The target is a STAS domain-containing protein from Mycobacteriaceae.

Target sequence: MTVTSIRSRSADRRRFSIGSTALRVDSRTRGRGRTAHTTVSVSGDIDTVNAAEFAATVRDAACGCSGLVLDLTEVDFMAVDGMSALHAINAQVLRGGVEWCVVASPAVARVLGLCDPEGLIPSARIASLRGAEIA

Starting nanobody, numbered sequentially rather than by an antibody scheme: EVQLVESGGGLVQPGGSLRLSCAASGFTLSDDRMSWVRQAPGKGLEWIGRINTSGTTRYNPSLQSLVTISRDNSKNTLYLQMNSLRAEDTATYYCAREAIEGFILVEYWGQGTTVTVSS

The two are predicted to dock like this:
Amino acid sequence: MTVTSIRSRSADRRRFSIGSTALRVDSRTRGRGRTAHTTVSVSGDIDTVNAAEFAATVRDAACGCSGLVLDLTEVDFMAVDGMSALHAINAQVLRGGVEWCVVASPAVARVLGLCDPEGLIPSARIASLRGAEIA
Amino acid sequence: EVQLVESGGGLVQPGGSLRLSCAASGFTLSDDRMSWVRQAPGKGLEWIGRINTSGTTRYNPSLQSLVTISRDNSKNTLYLQMNSLRAEDTATYYCAREAIEGFILVEYWGQGTTVTVSS
Repeated sequence: MTVTSIRSRSADRRRFSIGSTALRVDSRTRGRGRTAHTTVSVSGDIDTVNAAEFAATVRDAACGCSGLVLDLTEVDFMAVDGMSALHAINAQVLRGGVEWCVVASPAVARVLGLCDPEGLIPSARIASLRGAEIA
Repeated sequence: EVQLVESGGGLVQPGGSLRLSCAASGFTLSDDRMSWVRQAPGKGLEWIGRINTSGTTRYNPSLQSLVTISRDNSKNTLYLQMNSLRAEDTATYYCAREAIEGFILVEYWGQGTTVTVSS
């Protein structure tokens, strides 16, 4: 599988396309050194063909950061091979001392609920701030 | 600091169209996921759709044929185009910013603009 990187000219943004499936991966890093925080945003489907390359791409984007958010809110389908990819990411980021979480779409949340009931893959919490309650 | 100001609401006849605006300040609109949400009188919040940092849009399936979300990065402004309006589209419409702060997804909301669909 061939990964085509589409990189913004800004030092804080990167974009990838993985194979013919058009799985797109955008990364954005804020801060420097120990405060560097990378958000990796993915759109498209995670399937048996692209799961390994997806995992490798996320791991590469997370190099050198202290915190990683994997934003899967635009992933409308994830094959169970996606769980193997998430576990591979988890193993590497934990070895590197990188704290991380996944922000799931409904489809990804369903797979997580079925395949990771003990919550080994950390999920982001959602908070509404600054007067978010509407009467 | 961070502000979201919706505008363009008002009275419109059934079958009409309306474009709402959300002017953003204190952040670059294209850096974060932006959403439109509405609340009809006496009802709960209903998600309309969102636009991601890449420019890709997603919509509530029940509204997908009626709405279009776009943005103008040079004006730091988000838009909601609504067509074929009906009485049940009467609501207060909000834009929202989803920002990741640490490992928390934080939602910032505007004050809303009211749309009334009535003959």

All structures and effects on binding described here are computed predictions, not laboratory measurements.

What happens when the binder takes R33F in CDR1 and L105I in CDR3?

Prediction: The variant ranks worse than the starting sequence. One substitution trades a positive charge for an aromatic ring, and the other moves a hydrophobic branch closer to the backbone. Neither design is placed reliably on the target, so contacts cannot explain the difference.

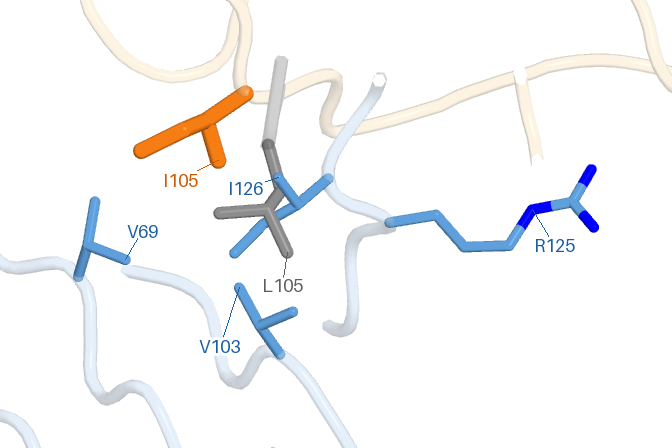
Binder L105I is shown with target V69, V103, R125 and I126, with the old side chain gray, the new one orange and target residues blue. These views use one predicted model apiece and draw its polar contacts as dashes; only those that persist from model to model count as bonds in the text.

How does the binder respond to R33P in CDR1, R58K in CDR2, and G102E and I104V in CDR3?

Prediction: Together they are predicted to be deleterious. R58K and I104V are conservative, whereas adding proline and removing glycine both restrict the backbone. The binding mode remains uncertain, and no single substitution can be blamed.

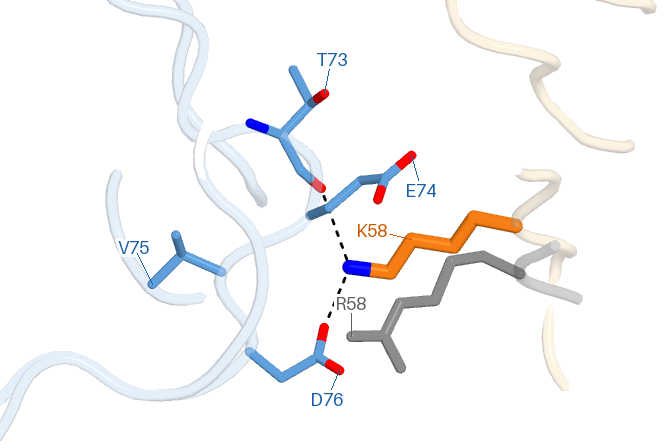
Binder R58K is shown with target T73, E74, V75 and D76.

What does G102E do on its own?

Prediction: It ranks worse than the parent sequence, which is still the starting design. CDR3 may need glycine's flexibility or may accommodate a charge poorly here, but there is no dependable model of the complex to tell us.

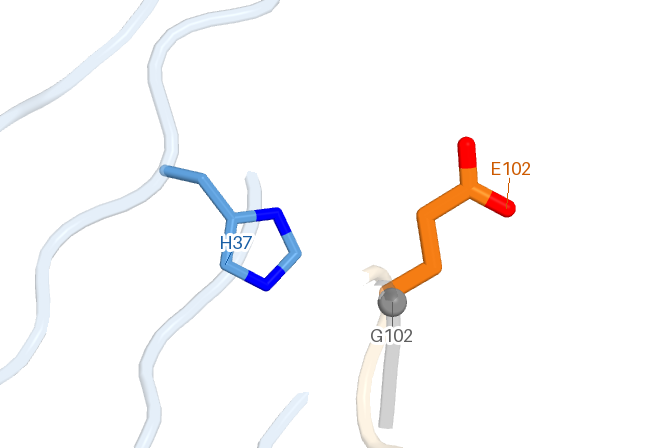
Binder G102E is shown with target H37.

What if R58P in CDR2 is paired with L105G in CDR3?

Prediction: The pair is predicted to be damaging. Proline removes a backbone hydrogen-bond donor, and glycine gives up a hydrophobic side chain. With the binder's placement unresolved, we cannot say which matters.

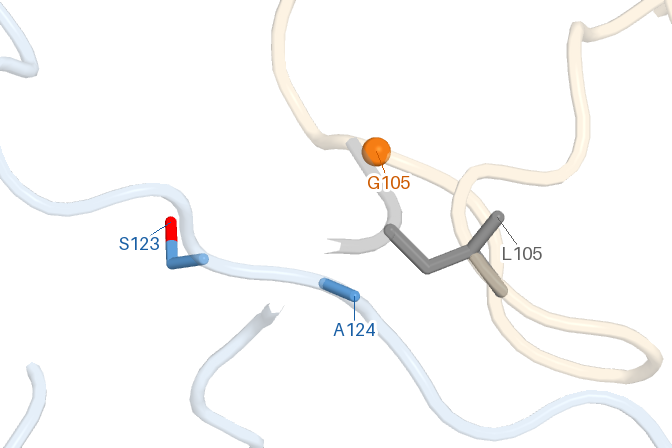
Binder L105G appears with target S123 and A124, with the old binder overlaid on the new pose.

How do S30T in CDR1, S54N and R58N in CDR2, and I100L in CDR3 fare together?

Prediction: This variant ranks worse. Apart from the charge lost at binder position 58, the substitutions are chemically mild, and they yield no trustworthy interface to interpret.

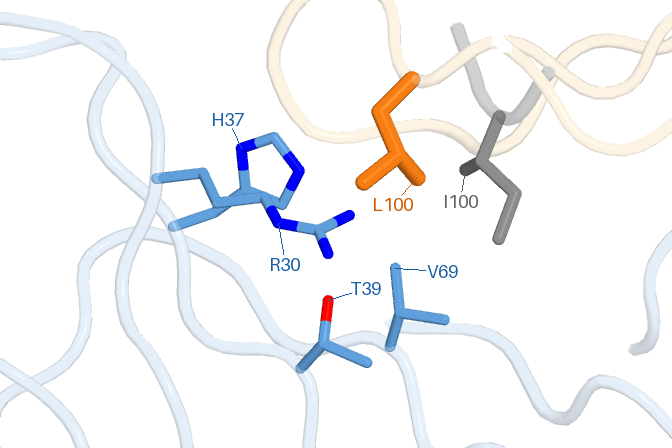
Binder I100L is shown with target R30, H37, T39 and V69.

What comes of enlarging two CDR3 residues with G102T and I104F?

Prediction: The combination is predicted to be deleterious. It adds a branched polar side chain and an aromatic ring to the loop, but where they would meet the target remains unclear.

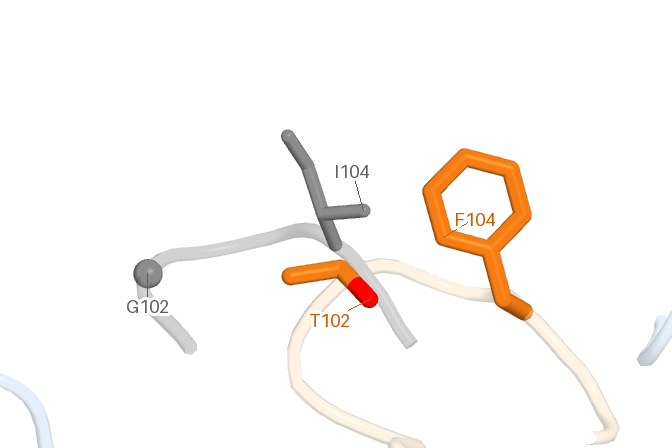
Binder I104F and G102T appear with the old binder overlaid on the new pose and no target residue near enough to draw.

What about D31N in CDR1, N52I and R58L in CDR2, and Y108M in CDR3?

Prediction: The set ranks worse than the parent sequence. It removes two charges and makes CDR2 more hydrophobic without settling the binder on a site, so the cause stays open.

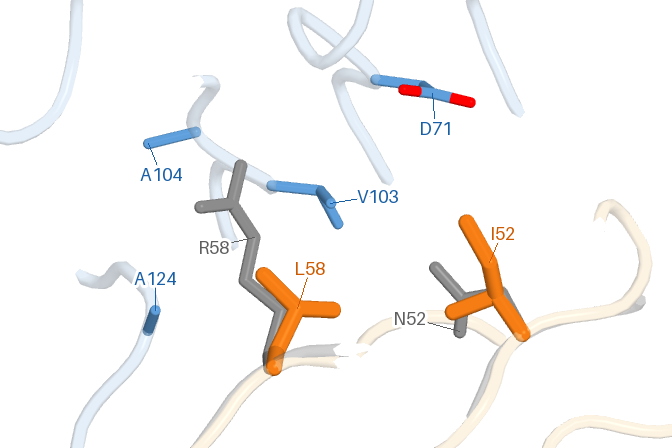
Binder R58L and N52I appear with target D71, V103, A104 and A124, with the old binder overlaid on the new pose.

What follows from reversing a CDR1 charge with D32R?

Prediction: The reversal is predicted to be damaging. A short acidic side chain becomes a long basic one, but the modelled complex is too uncertain to identify a partner for either.

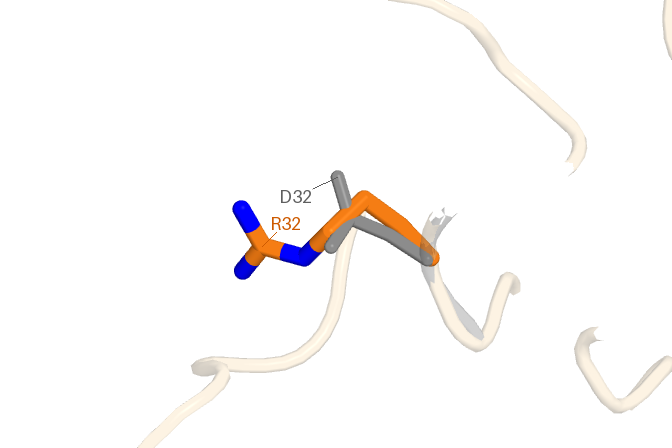
Binder D32R appears with the old binder overlaid on the new pose and no target residue within drawing range.

What does I104T do in CDR3?

Prediction: It ranks better and is carried into the parent sequence. The binder now has a credible position on the target, with its T104 resting against target R125. Threonine keeps isoleucine's branched shape but is smaller and carries a hydroxyl, which may better suit a spot beside a charged residue. That is an inference, since there are no reliable isoleucine contacts to compare.

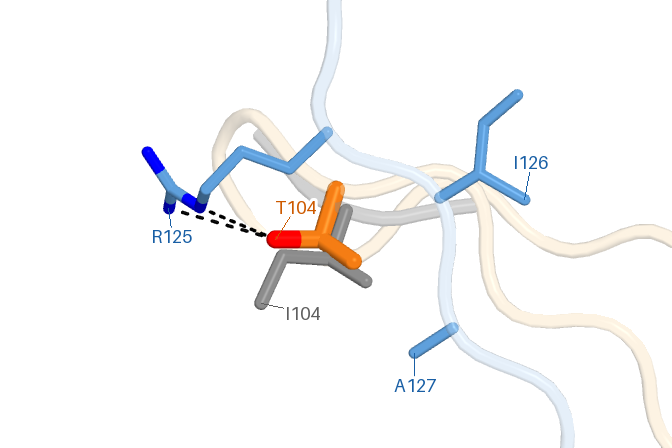
Binder I104T is shown with target R125, I126 and A127.

How does this parent sequence take T56D and R58K in CDR2?

Prediction: The pair is predicted to be beneficial, and both substitutions are kept. Binder T56 has no consistent partner, whereas D56 just grazes target R24. Binder K58 preserves the salt bridge that arginine makes with target D76. The binder also shifts on the target, and its N52 gains a hydrogen bond to target E74. An acid near an arginine and the adjusted fit could both help, but the two substitutions are not tested separately.

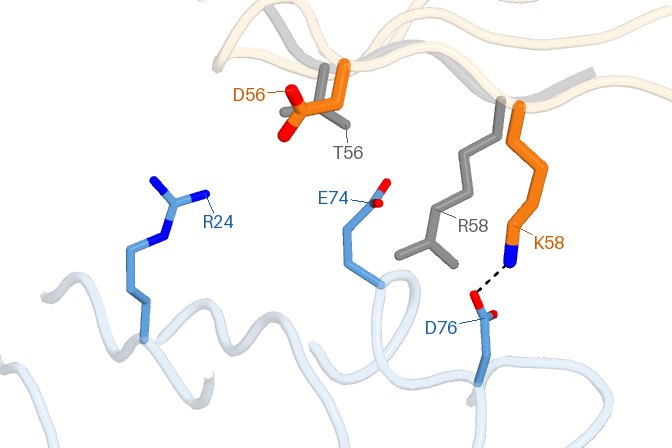
Binder R58K and T56D are shown with target R24, E74 and D76.

What is the effect of R33I alone in CDR1?

Prediction: The variant ranks far worse. In the parent sequence, binder R33 forms a salt bridge with target E74 and hydrogen-bonds to both the side chain and backbone of target T73. An isoleucine side chain can do none of this, and the binder no longer has a well-defined placement. In this background, the arginine appears to be an anchor.

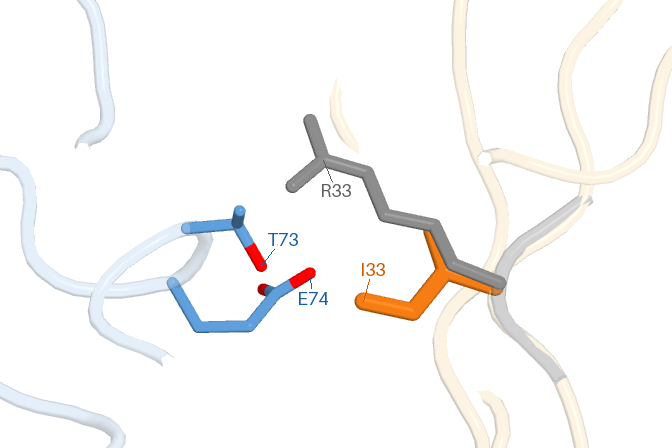
Binder R33I appears with target T73 and E74, with the variant overlaid on the earlier design's pose.

What happens when CDR3 receives G102E, F103R, L105Y and E107D?

Prediction: This set is predicted to be severely damaging, and no reliable binding mode survives. In the parent sequence, binder G102 only brushes target H37 and V69, but F103 nestles among target H37, G67, V69, E99, W100 and C101. Binder L105 lies against target V103, and binder E107 touches and hydrogen-bonds to target S128.

The backbones of binder residues 103, 105 and 107 also pair with the target strand through R125, A127 and L129. Putting arginine into phenylalanine's largely nonpolar niche is a plausible way to upset this arrangement, although any of the four substitutions could contribute.

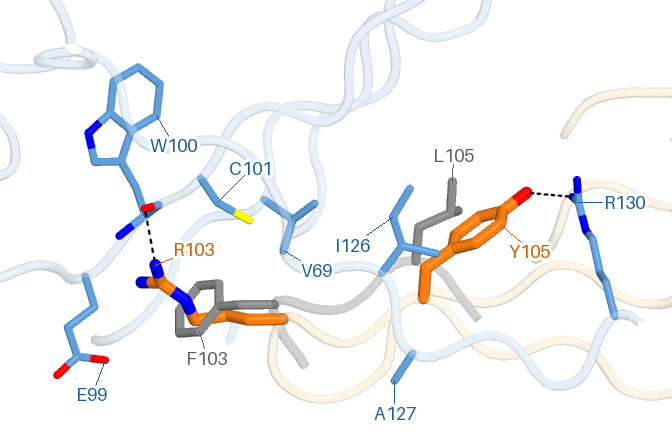
Binder F103R and L105Y are shown with target V69, E99, W100, C101, I126, A127 and R130.

What if two CDR3 acids are neutralized by E98Q and E107I?

Prediction: The result ranks worse, so the parent sequence stands. Binder position 98 has no lasting target contact with either side chain. Binder I107 keeps the backbone hydrogen bonds to target A127 and L129 but loses glutamate's hydrogen bond and packing with target S128.

Elsewhere, binder D31 gains a backbone hydrogen bond to target R28, and binder R33 gains a salt bridge with target D71. However, R33 lets go of the target T73 backbone, and binder N52 loses its bond to target E74. The losses may outweigh the gains, though these mixed changes do not settle the cause.

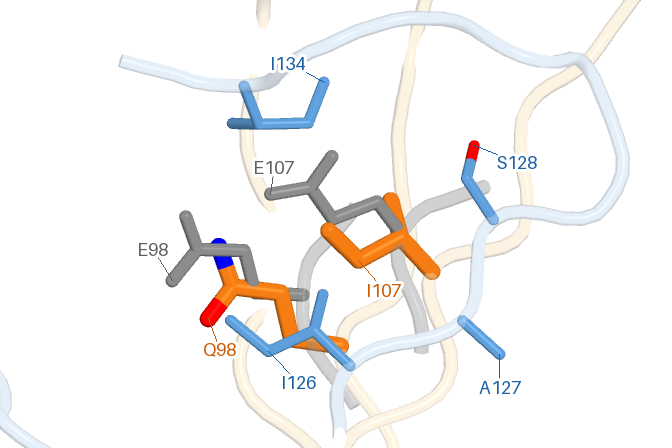
Binder E107I and E98Q are shown with target I126, A127, S128 and I134.

How do R33I in CDR1, S54Y in CDR2, and E98Q and E107I in CDR3 behave in combination?

Prediction: The combination is predicted to be advantageous, and all four enter the parent sequence. Binder S54 hydrogen-bonds to target R24, whereas Y54 lies against both R15 and R24 of the target. Binder I33 gives up arginine's polar bonds to target T73 and E74 and instead leans on E74, while binder Q98 now hydrogen-bonds to T73. Binder I107 again keeps the backbone pairing without the target S128 contacts.

Unchanged residues gain too. Binder D31 and D32 form salt bridges with target R13 and R28, respectively, and binder T53 hydrogen-bonds to target R15. Notice that three of these substitutions come from variants that rank worse. Perhaps Q98 partly takes over the role of binder R33 while the tyrosine supplies another anchor, so a substitution's value can depend on its company.

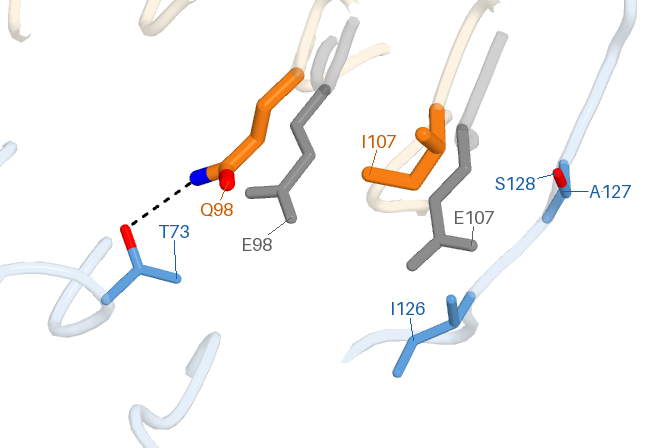
Binder E107I and E98Q are shown with target T73, I126, A127 and S128.

What does the reversion Y54S do in CDR2, with everything else held fixed?

Prediction: It ranks far worse than the parent sequence. Serine scarcely reaches target R15 and R24, and binder T53 loses its hydrogen bond to R15. This variant isolates the tyrosine's importance in the present background. A likely reason is that an aromatic ring offers arginines a broad face for packing and cation–π interactions, which serine cannot.

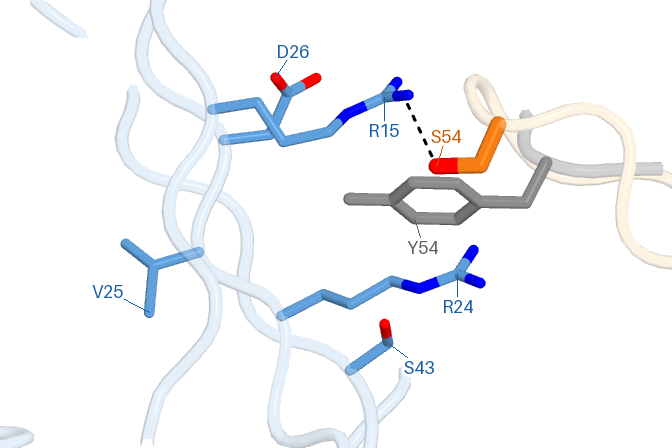
Binder Y54S is shown with target R15, R24, V25, D26 and S43.

What if the aromatic and acidic positions in CDR2 trade places through Y54D and D56W?

Prediction: The exchange is predicted to be strongly deleterious. Binder D54 makes a salt bridge with target R15 in place of the ring's packing. Binder D56, which forms a salt bridge with target R24 in the current parent sequence, becomes a tryptophan that hardly meets it.

The links from binder D32, N52 and T53 to target R28, E74 and R15, respectively, also disappear. One new charge pair apparently cannot repay these losses, although the damage cannot be divided between the two substitutions.

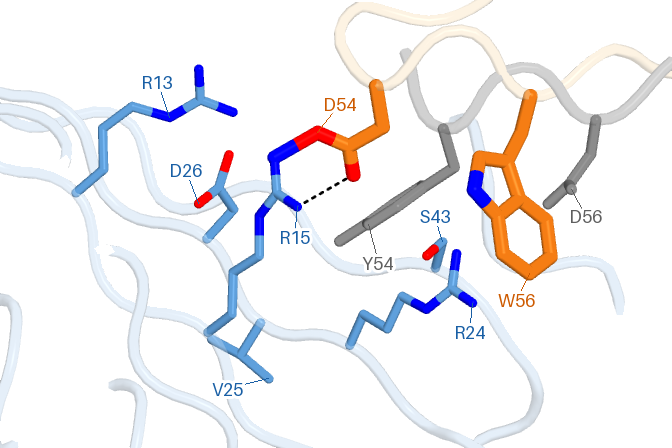
Binder Y54D and D56W are shown with target R13, R15, R24, V25, D26 and S43.

How does Y54R fare at the same CDR2 site?

Prediction: It ranks worse than the parent sequence. Binder R54 still lies against target R15 and R24 and adds a salt bridge with target D26. It also brings positive charge close to both arginines, and binder T53 again loses its bond to target R15. The penalty is smaller than with serine, which suggests that bulk helps here and that an uncharged ring supplies it without repulsion.

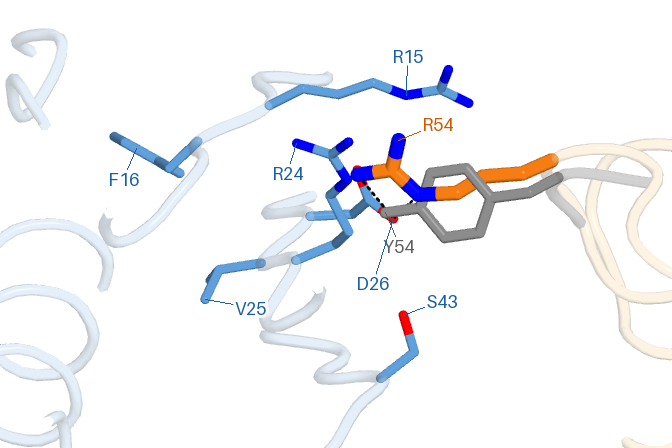
Binder Y54R is shown with target R15, F16, R24, V25, D26 and S43.

The best design overall therefore carries R33I, S54Y, T56D, R58K, E98Q, I104T and E107I. It ranks far better than the start, and its interface is predicted with moderate confidence.

Final sequence: EVQLVESGGGLVQPGGSLRLSCAASGFTLSDDIMSWVRQAPGKGLEWIGRINTYGDTKYNPSLQSLVTISRDNSKNTLYLQMNSLRAEDTATYYCARQAIEGFTLVIYWGQGTTVTVSS

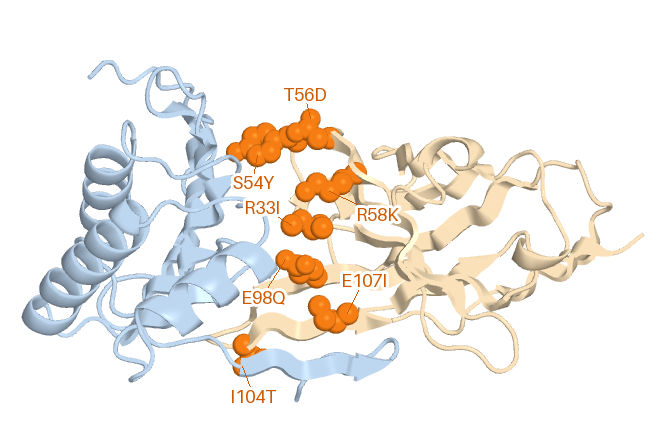
The whole final complex is shown with the target pale blue, the binder pale orange and side chains that differ from the start as orange spheres.

What, then, does this target want from a binder? The predictions favor a CDR3 whose backbone at positions 103, 105 and 107 pairs with the target strand from R125 to L129. Hydrophobic binder residues I100, F103 and L105 cover the surface around target V69 and V103, while the small, polar T104 sits against target R125 and I126. Binder Y108 and framework W109 extend the contact to target L129 and R130.

At the target's arginine patch, the predictions favor tyrosine at binder position 54, supported by T53, and acids at binder positions 31, 32 and 56 facing target R13, R28 and R24. The target's acidic loop takes basic and polar partners: binder R50 and N52 meet E74, binder K58 meets D76, and binder Q98 meets T73.

The predictions argue against replacing binder Y54 with a small or charged residue, reversing the charge of D32, putting glutamate at 102, or rewriting the CDR3 core wholesale. They also disfavor removing binder R33 by itself, since isoleucine there ranks better only in the company of Y54, Q98 and I107.